Side-chain replacements in a minibinder against a hydrogenase maturation protease

The target was a hydrogenase maturation protease from Nostocales, possibly a single domain of the full protein.

Target sequence: MDNVIINTYPAILLIGYGNELRSDDGIGQRVSNLIASWKLANLYTLCVHQLTPELAEILVNFDVAIFVDAYPATVEQDVQVSPIELVDTSVTMGHSSNPCYLLALTQALYGRSPQAWWVTVPGVNFELGETLSPVAEQKIEVALQQINHLLKTVDSR

The binder was a helical miniprotein of 65 residues.

Starting binder sequence: SLADYLDRRGKEVIRDPEERVAHFKVLKLYRKLLKSGKGAAPQLAADLAEDLLNMIAEAEEANAQ

Here is the predicted structure of the unmutated complex.
């Protein structure tokens, strides 16, 4: 960790989430750990089992949030990067493991919320296990490239 | 009130120290949303109440081991 980091804009939080005991559901945390090794000055990383409401108190302190999660590859098998819009008011779409809900909560509690993106990475095996499938390992490399591009875009301001 | 129930029951059944801290924090957020009553706050409060109920149910299940 570089202790000479000046709080430059933007302050970015990346949250990798998922159950590491469910094979490819560990993708989000793996991505977060890999990106932590990049040691970027304005980037903070967090690994959690699932998104929980108390994260709102952390999120309010950041300009940008990036959420990284796995999804079952049933129709499409691409890494997806989507902006999360605060007017995306589907707070009723299920609140656990849903970054839209967490951002809406942050806005409601504190009057502000970070600009946010949802990165979803396809997985093929979600049974009990601690090993990522070869497909997941391949798609993680794609996710790292996509997140790198995203970081350059938000950091260029 | 539901807030008082969630507070009392959570304190009764949640034994894991980390989970007790989480329960306290979520309950605090829930009470804060109840005071608002505007915009999405009522729906978000209902969602937090469900989260607190689930924490309690999980603790009750764990204690029954």
């Amino acid at each position: 960790m570089d202790n000479v980091i000046i709080n430059t804009y933007p302050a970015i939080l990346l949250i990798g989430y998922g159950n590491e005991l469910r094979s490819d559901d560990g993708i989000g945390q793996r991505v977060s750990n890999l990106i932590a090794s990049w040691k970027l000055a304005n980037l903070y990383t967090l690994c959690v089992h699932q998104l929980t409401p108390e994260l709102a108190e952390i999120l309010v302190n950041f300009d940008v949030a990036i959420f990284v999660d796995a999804y079952p590859a049933t129709v499409e098998q691409d890494v997806q990067v989507s902006p999360i819009e605060l007017v995306d008011t589907s707070v009723t779409m299920g609140h656990s493991s849903n970054p839209c809900y967490l951002l809406a909560l942050t806005q409601a509690l504190y009057g502000r919320s970070p600009q946010a993106w949802w990165v979803t990475v396809p997985g093929v095996n979600f049974e009990l296990g601690e090993t990522l499938s070869p497909v997941a390992e391949q798609k993680i490399e794609v996710a790292l490239q996509q997140i790198n591009h995203l970081l350059k875009t938000v950091d260029s301001r | 009130s539901l807030a008082d129930y969630l507070d009392r029951r959570g304190k009764e059944v949640i034994r894991d120290p980390e989970e007790r801290v989480a329960h306290f924090k979520v309950l605090k957020l829930y009470r804060k949303l109840l005071k608002s009553g505007k915009g999405a706050a009522p729906q978000l409060a209902a969602d937090l109440a469900e989260d607190l109920l689930n924490m309690i149910a999980e603790a009750e299940e764990a204690n029954a081991q």

The site lay mainly on two helical stretches of the target. One carried Pro53, Glu54 and Glu57, preceded by the loop residue Thr52. The other presented a largely nonpolar surface made of Tyr101, Ala104, Leu105, Ala108, Leu109 and Tyr110.

Nothing was measured experimentally; all structures and effects on binding were a model's predictions. Each variant was made from the best design at that point, called the baseline, and compared with it. The first baseline was the starting design, which the model could not place reliably on the target.

1. V26N, in the binder's second helix, was predicted to be harmless but no help. The replacement exchanged a small nonpolar side chain for a polar amide. The binder had no dependable placement with either, so there were no contacts to compare, and Val26 stayed.

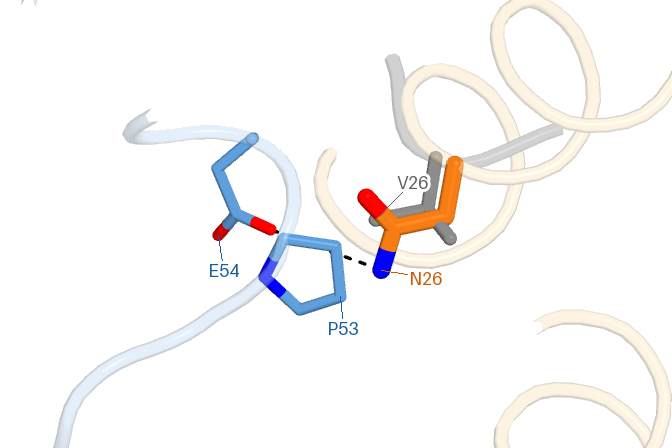
Binder replacement V26N is shown near target Pro53 and Glu54, with the old side chain gray, the new one orange and the target residues blue. These views use one predicted model apiece and draw its polar contacts as dashes; the text counts only contacts that most of the models share.

2. V26I left the prediction essentially unchanged. Isoleucine kept the branched, nonpolar character of valine and added a carbon, but the binder's position on the target remained uncertain. The starting design was retained.

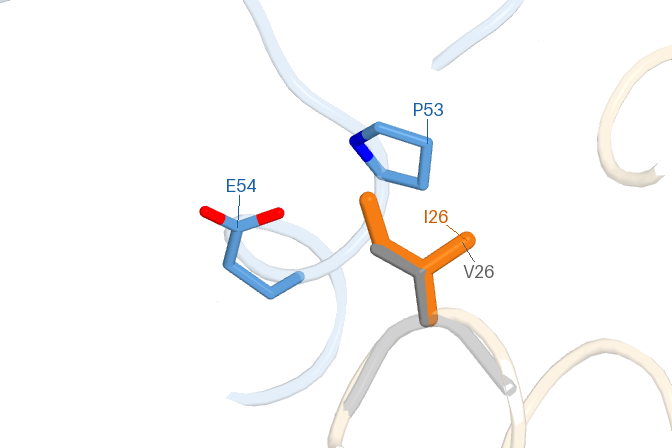
Binder replacement V26I is shown with target Pro53 and Glu54.

3. L29S, one turn farther along the second helix, was predicted to be neutral. Serine offers much less hydrophobic surface than leucine, but neither design had a settled interface in which to judge that loss. The result therefore said little about the value of Leu29, which was kept.

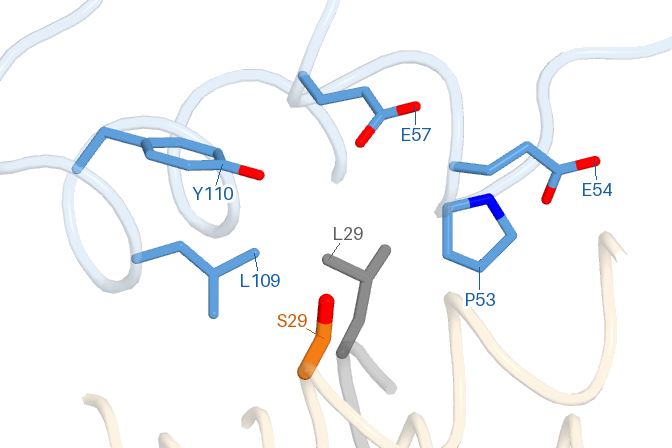
Binder replacement L29S is shown among target Pro53, Glu54, Glu57, Leu109 and Tyr110.

4. L33Y+L44Y, in the second and third helices respectively, was predicted to be harmful. The binding arrangement was unresolved both before and after, so contacts could not explain the decline. Two bulky phenolic rings may have fitted poorly where the leucines had been, although neither could be blamed individually. The pair was discarded.

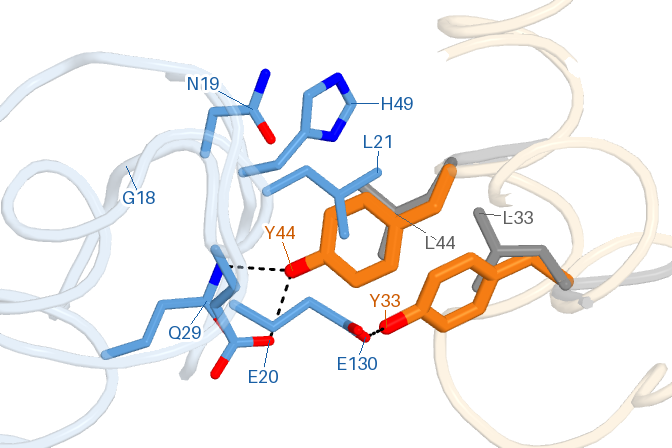
Binder replacements L33Y+L44Y are shown with the old binder laid onto the new pose, near target residues including Asn19, Glu20, Leu21 and His49.

5. With D47T, in the third helix, the modelled interface improved. The binder had lacked a defined position with Asp47 and now acquired one, in which its Thr47 rested against target Ser96 and Tyr101. A carboxylate is costly to withdraw from water, and the neutral threonine, with its methyl group, was probably easier to accommodate beside an aromatic ring. This variant became the baseline.

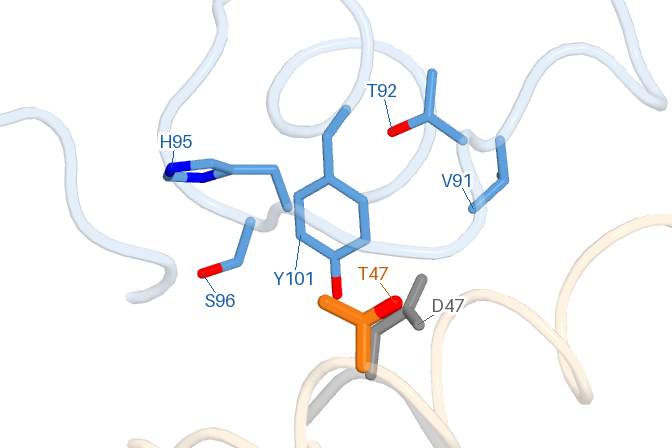
Binder replacement D47T is shown with target Val91, Thr92, His95, Ser96 and Tyr101.

6. K32Y, in the second helix, was predicted to be very harmful. Binder Lys32 had lain against target Leu109, and with tyrosine in its place the model no longer found a convincing complex. Lysine can lay its flexible hydrocarbon stem along a nonpolar surface while keeping its charge in water, an arrangement that a rigid ring may have been unable to copy. Lys32 was retained.

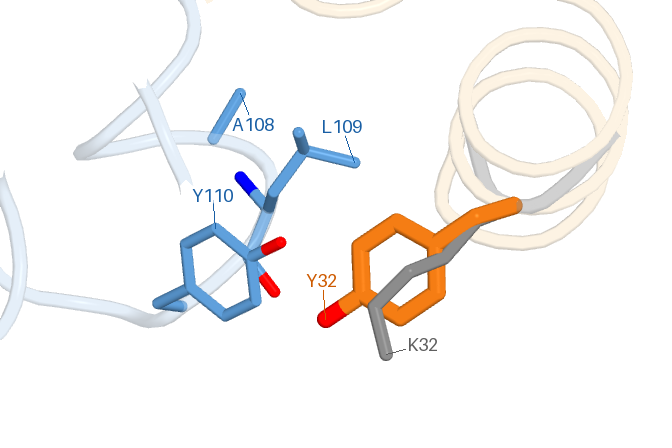
Binder replacement K32Y is shown with the variant laid onto the earlier design's pose, beside target Ala108, Leu109 and Tyr110.

7. L48V, in the third helix, made the modelled interface deteriorate. Binder Leu48 had touched both target Pro53 and Tyr101, spanning the two halves of the site, whereas the valine variant could not be positioned with confidence. Valine is also nonpolar, but it is shorter and less favorable in a helix, and either property could have accounted for the loss. The baseline kept its leucine.

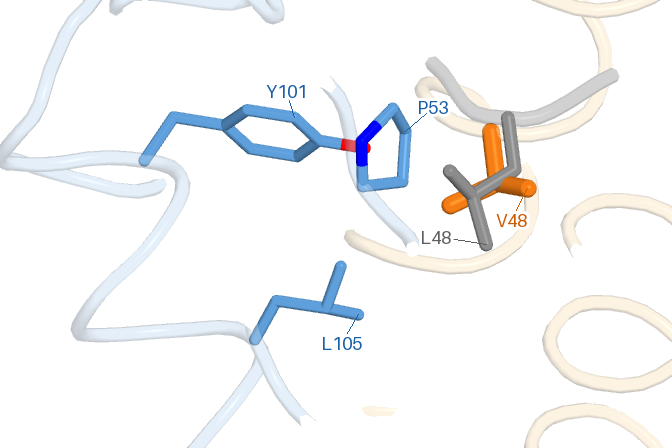
Binder replacement L48V is shown with target Pro53, Tyr101 and Leu105.

8. D51S, a turn farther along the third helix, was predicted to be harmless. Binder Asp51 had formed a hydrogen bond to target Ser96, while serine made no lasting contact. That bond apparently contributed little, as is common where water can satisfy both partners. With nothing gained, the replacement was not carried forward.

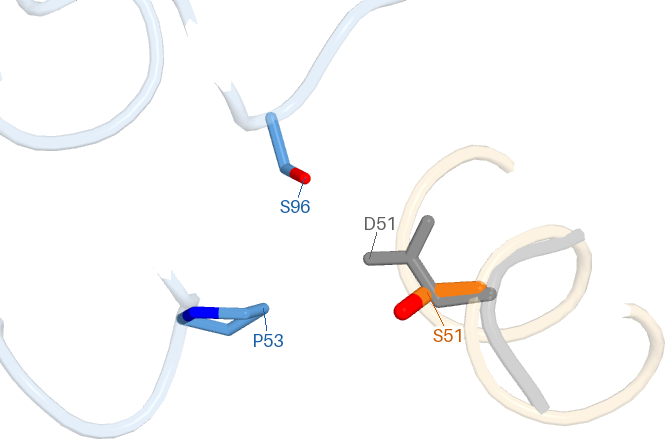
Binder replacement D51S is shown with target Pro53 and Ser96.

9. E19D+Q43S, in the second and third helices, left the modelled interface about as good as before. Neither position engaged the target consistently, with either the old side chains or the shorter new ones. Elsewhere, binder Asp51 gained a hydrogen bond to target His95, and a backbone hydrogen bond between binder Leu44 and target Tyr101 disappeared. These changes may have cancelled or simply mattered little, and the baseline stood.

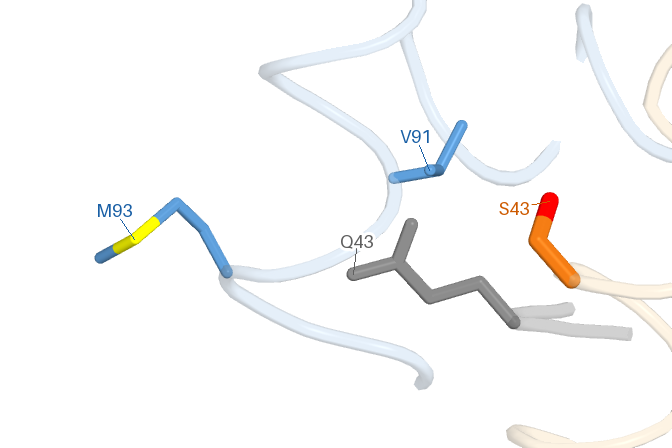
Binder replacement Q43S is shown with target Val91 and Met93.

10. With Q43W+D51F, both in the third helix, the modelled interface improved greatly. Where binder Gln43 had found no regular partner, Trp43 lay against target Met93, Tyr101 and Ala104. Binder Phe51 exchanged the aspartate's hydrogen bond to target Ser96 for packing against target Thr52 and Pro53. Binder Val26 also reached target Pro53, while binder Leu33 lost touch with target Leu105. The two rings plausibly buried more nonpolar surface at both ends of the site, but this variant could not apportion the benefit between them. Both entered the baseline.

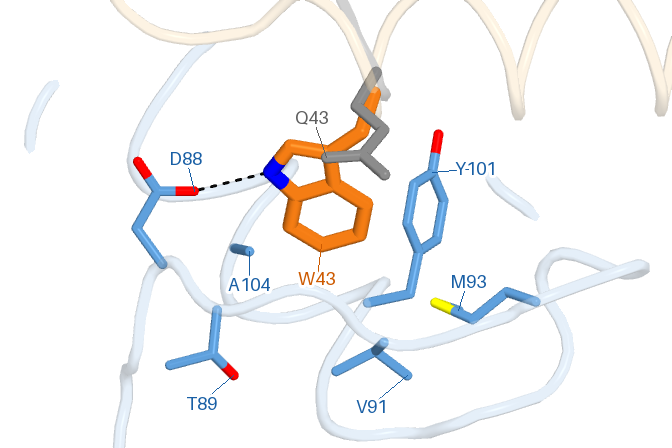
Binder replacement Q43W is shown with target Asp88, Thr89, Val91, Met93, Tyr101 and Ala104.

11. K32M+L44V, in the second and third helices, caused the modelled interface to deteriorate sharply. Binder Lys32 had leaned on target Leu109 and Tyr110, and methionine held neither contact. Binder Leu44 had fitted against target Tyr101, Ala104 and Leu105, with a backbone hydrogen bond to that tyrosine, but valine met only target Leu109. The whole binder shifted: its Trp43 left target Met93 and gained Ala108, its Glu50 met target Thr92, and its Leu33 and Thr47 parted from target Leu109 and Tyr101 respectively. The lost charge, the smaller central side chain or both may have been responsible. Neither replacement was kept.

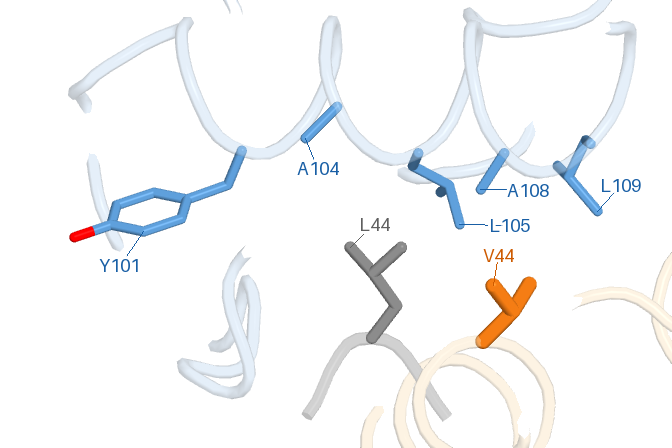
Binder replacement L44V is shown with target Tyr101, Ala104, Leu105, Ala108 and Leu109.

12. L44F was predicted to be helpful. Phenylalanine preserved the leucine's packing with target Tyr101, Ala104 and Leu105 and extended it to Ala108, although the backbone hydrogen bond was no longer seen. Binder Lys28 gained a salt bridge to target Glu57, and binder Thr47 a hydrogen bond to target Tyr101. The small target alanines probably left room for a broad ring. The similar tyrosine had been part of an unfavorable pair in variant 4, but it bore a hydroxyl, came with L33Y and was tested before the binder had a defined position. Phe44 joined the baseline.

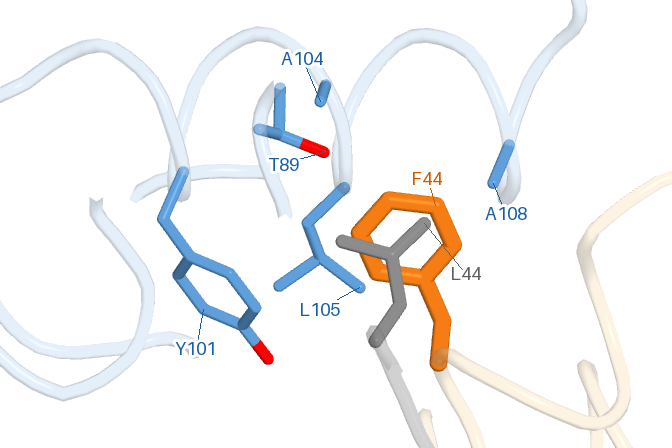
Binder replacement L44F is shown with target Thr89, Tyr101, Ala104, Leu105 and Ala108.

13. K32A was predicted to do severe harm. It removed most of the side chain that had covered target Leu109 and Tyr110, and the binder's placement became uncertain again. Since both a small residue and a large aromatic one had fared badly here, the position seemed to need lysine's combination of reach, flexibility and charge. The methionine variant agreed with that reading, though it included a second replacement. Lys32 stayed.

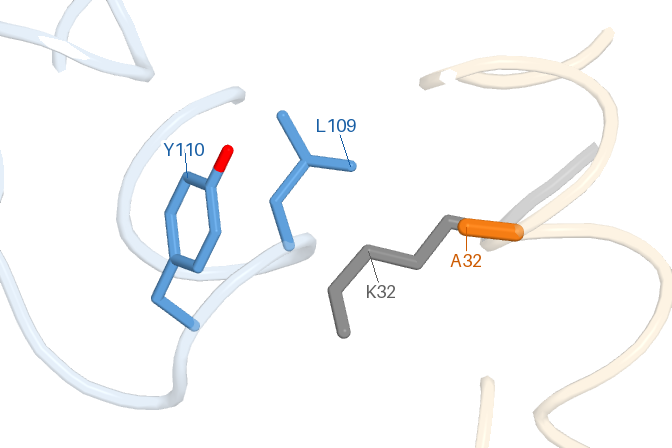
Binder replacement K32A is shown with the variant laid onto the earlier design's pose, beside target Leu109 and Tyr110.

14. W43Q, which restored the starting residue, was predicted to be harmless. In this baseline binder Trp43 lay against target Thr89 and Ser90, and glutamine gave up those contacts at no evident cost. The ring thus appeared dispensable once Phe44 was present. This hinted that Phe51 had supplied much of the gain in variant 10, although the background had since changed. The baseline kept Trp43.

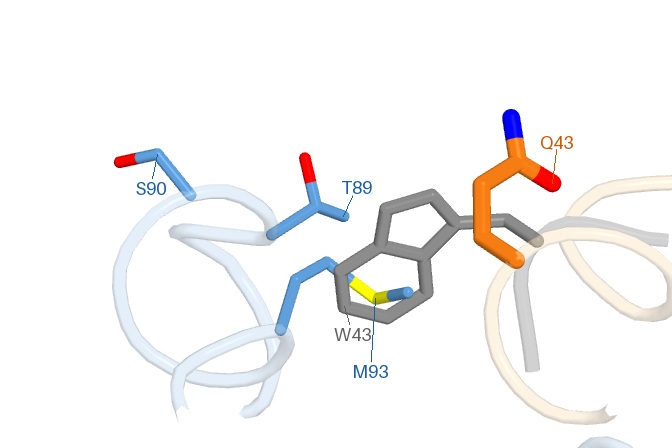
Binder replacement W43Q is shown with target Thr89, Ser90 and Met93.

15. With W43N, the modelled interface deteriorated. Asparagine lost the tryptophan's contacts with target Thr89 and Ser90, but so had glutamine, so the contacts did not explain the difference. Asparagine is a poorer helix former than glutamine and may have made this part of the third helix less stable. It was not adopted.

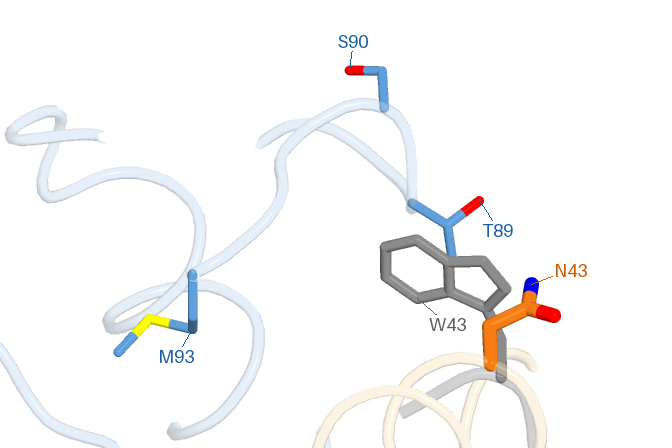
Binder replacement W43N is shown with target Thr89, Ser90 and Met93.

16. W43S was predicted to be strongly harmful. Serine had no persistent contact to replace those with target Thr89 and Ser90, and the hydrogen bond from binder Thr47 to target Tyr101 was also lost. A short residue with modest helix preference may have given too little support to the neighboring turn. Serine had been tolerated in variant 9, alongside E19D and before Phe44 and Phe51 were present, so its cost seemed to depend on the surrounding interface. Trp43 remained.

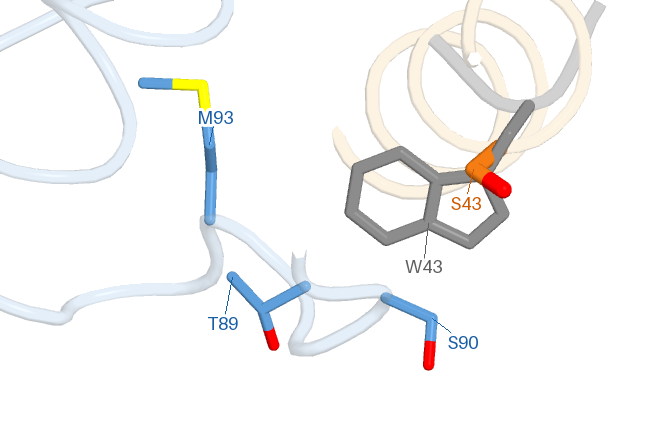
Binder replacement W43S is shown with target Thr89, Ser90 and Met93.

17. A22K, in the second helix, brought a large improvement in the modelled interface. Binder Ala22 had only grazed target Glu54, whereas the longer lysine lay against it. A positive charge near this acidic part of the site probably added electrostatic attraction, although the modelled contact was one of packing and no salt bridge was seen. The replacement was carried forward.

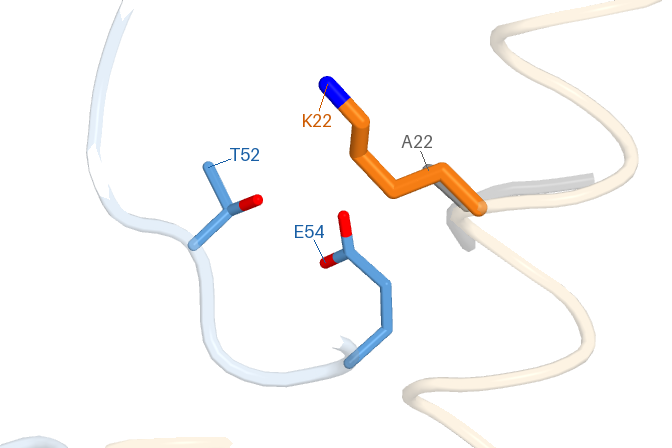
Binder replacement A22K is shown with target Thr52 and Glu54.

The best design overall was variant 17, which carried A22K+Q43W+L44F+D47T+D51F. It ranked far above the starting design, and its interface was predicted with confidence.

Final binder sequence: SLADYLDRRGKEVIRDPEERVKHFKVLKLYRKLLKSGKGAAPWFAATLAEFLLNMIAEAEEANAQ

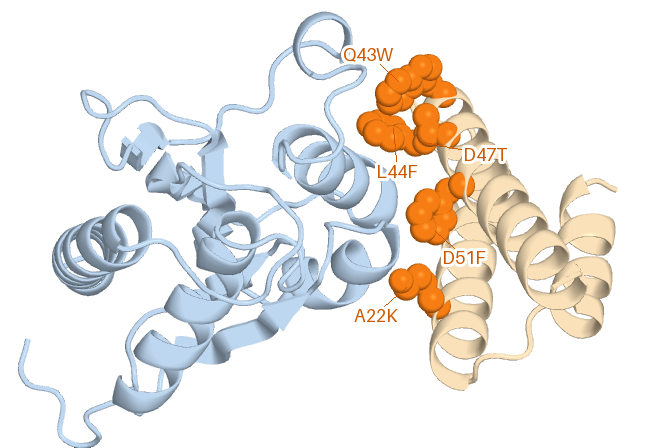
The whole final complex is shown with the target pale blue, the binder pale orange and the side chains that differ from the start as orange spheres.

The predictions favored a binder whose third helix covered the target's nonpolar surface with uncharged side chains. Phenylalanine suited binder position 44, over target Tyr101, Ala104, Leu105 and Ala108. Threonine was preferred to aspartate at position 47, where it both touched target Tyr101 and hydrogen-bonded to it. Binder Leu48 spanned target Pro53 and Leu105, and binder Phe51, never tested alone, covered target Thr52 and Pro53. Binder Trp43 ended beside target Tyr101, but its partners varied, and glutamine had served about as well.

On the second helix, the predictions favored lysines alongside nonpolar residues. Binder Lys22 and Lys25 met target Glu54, binder Lys28 paired with target Glu57, and binder Lys32 lay across target Leu109 and Tyr110. Between them, binder Val26 touched target Pro53 and Glu54, while binder Leu29 and Leu33 gathered around target Leu109. The replacements to avoid, as modelled, were those that removed Lys32, shortened Leu48 to valine, or put asparagine or serine at position 43 of the developed interface, together with the pairs L33Y+L44Y and K32M+L44V.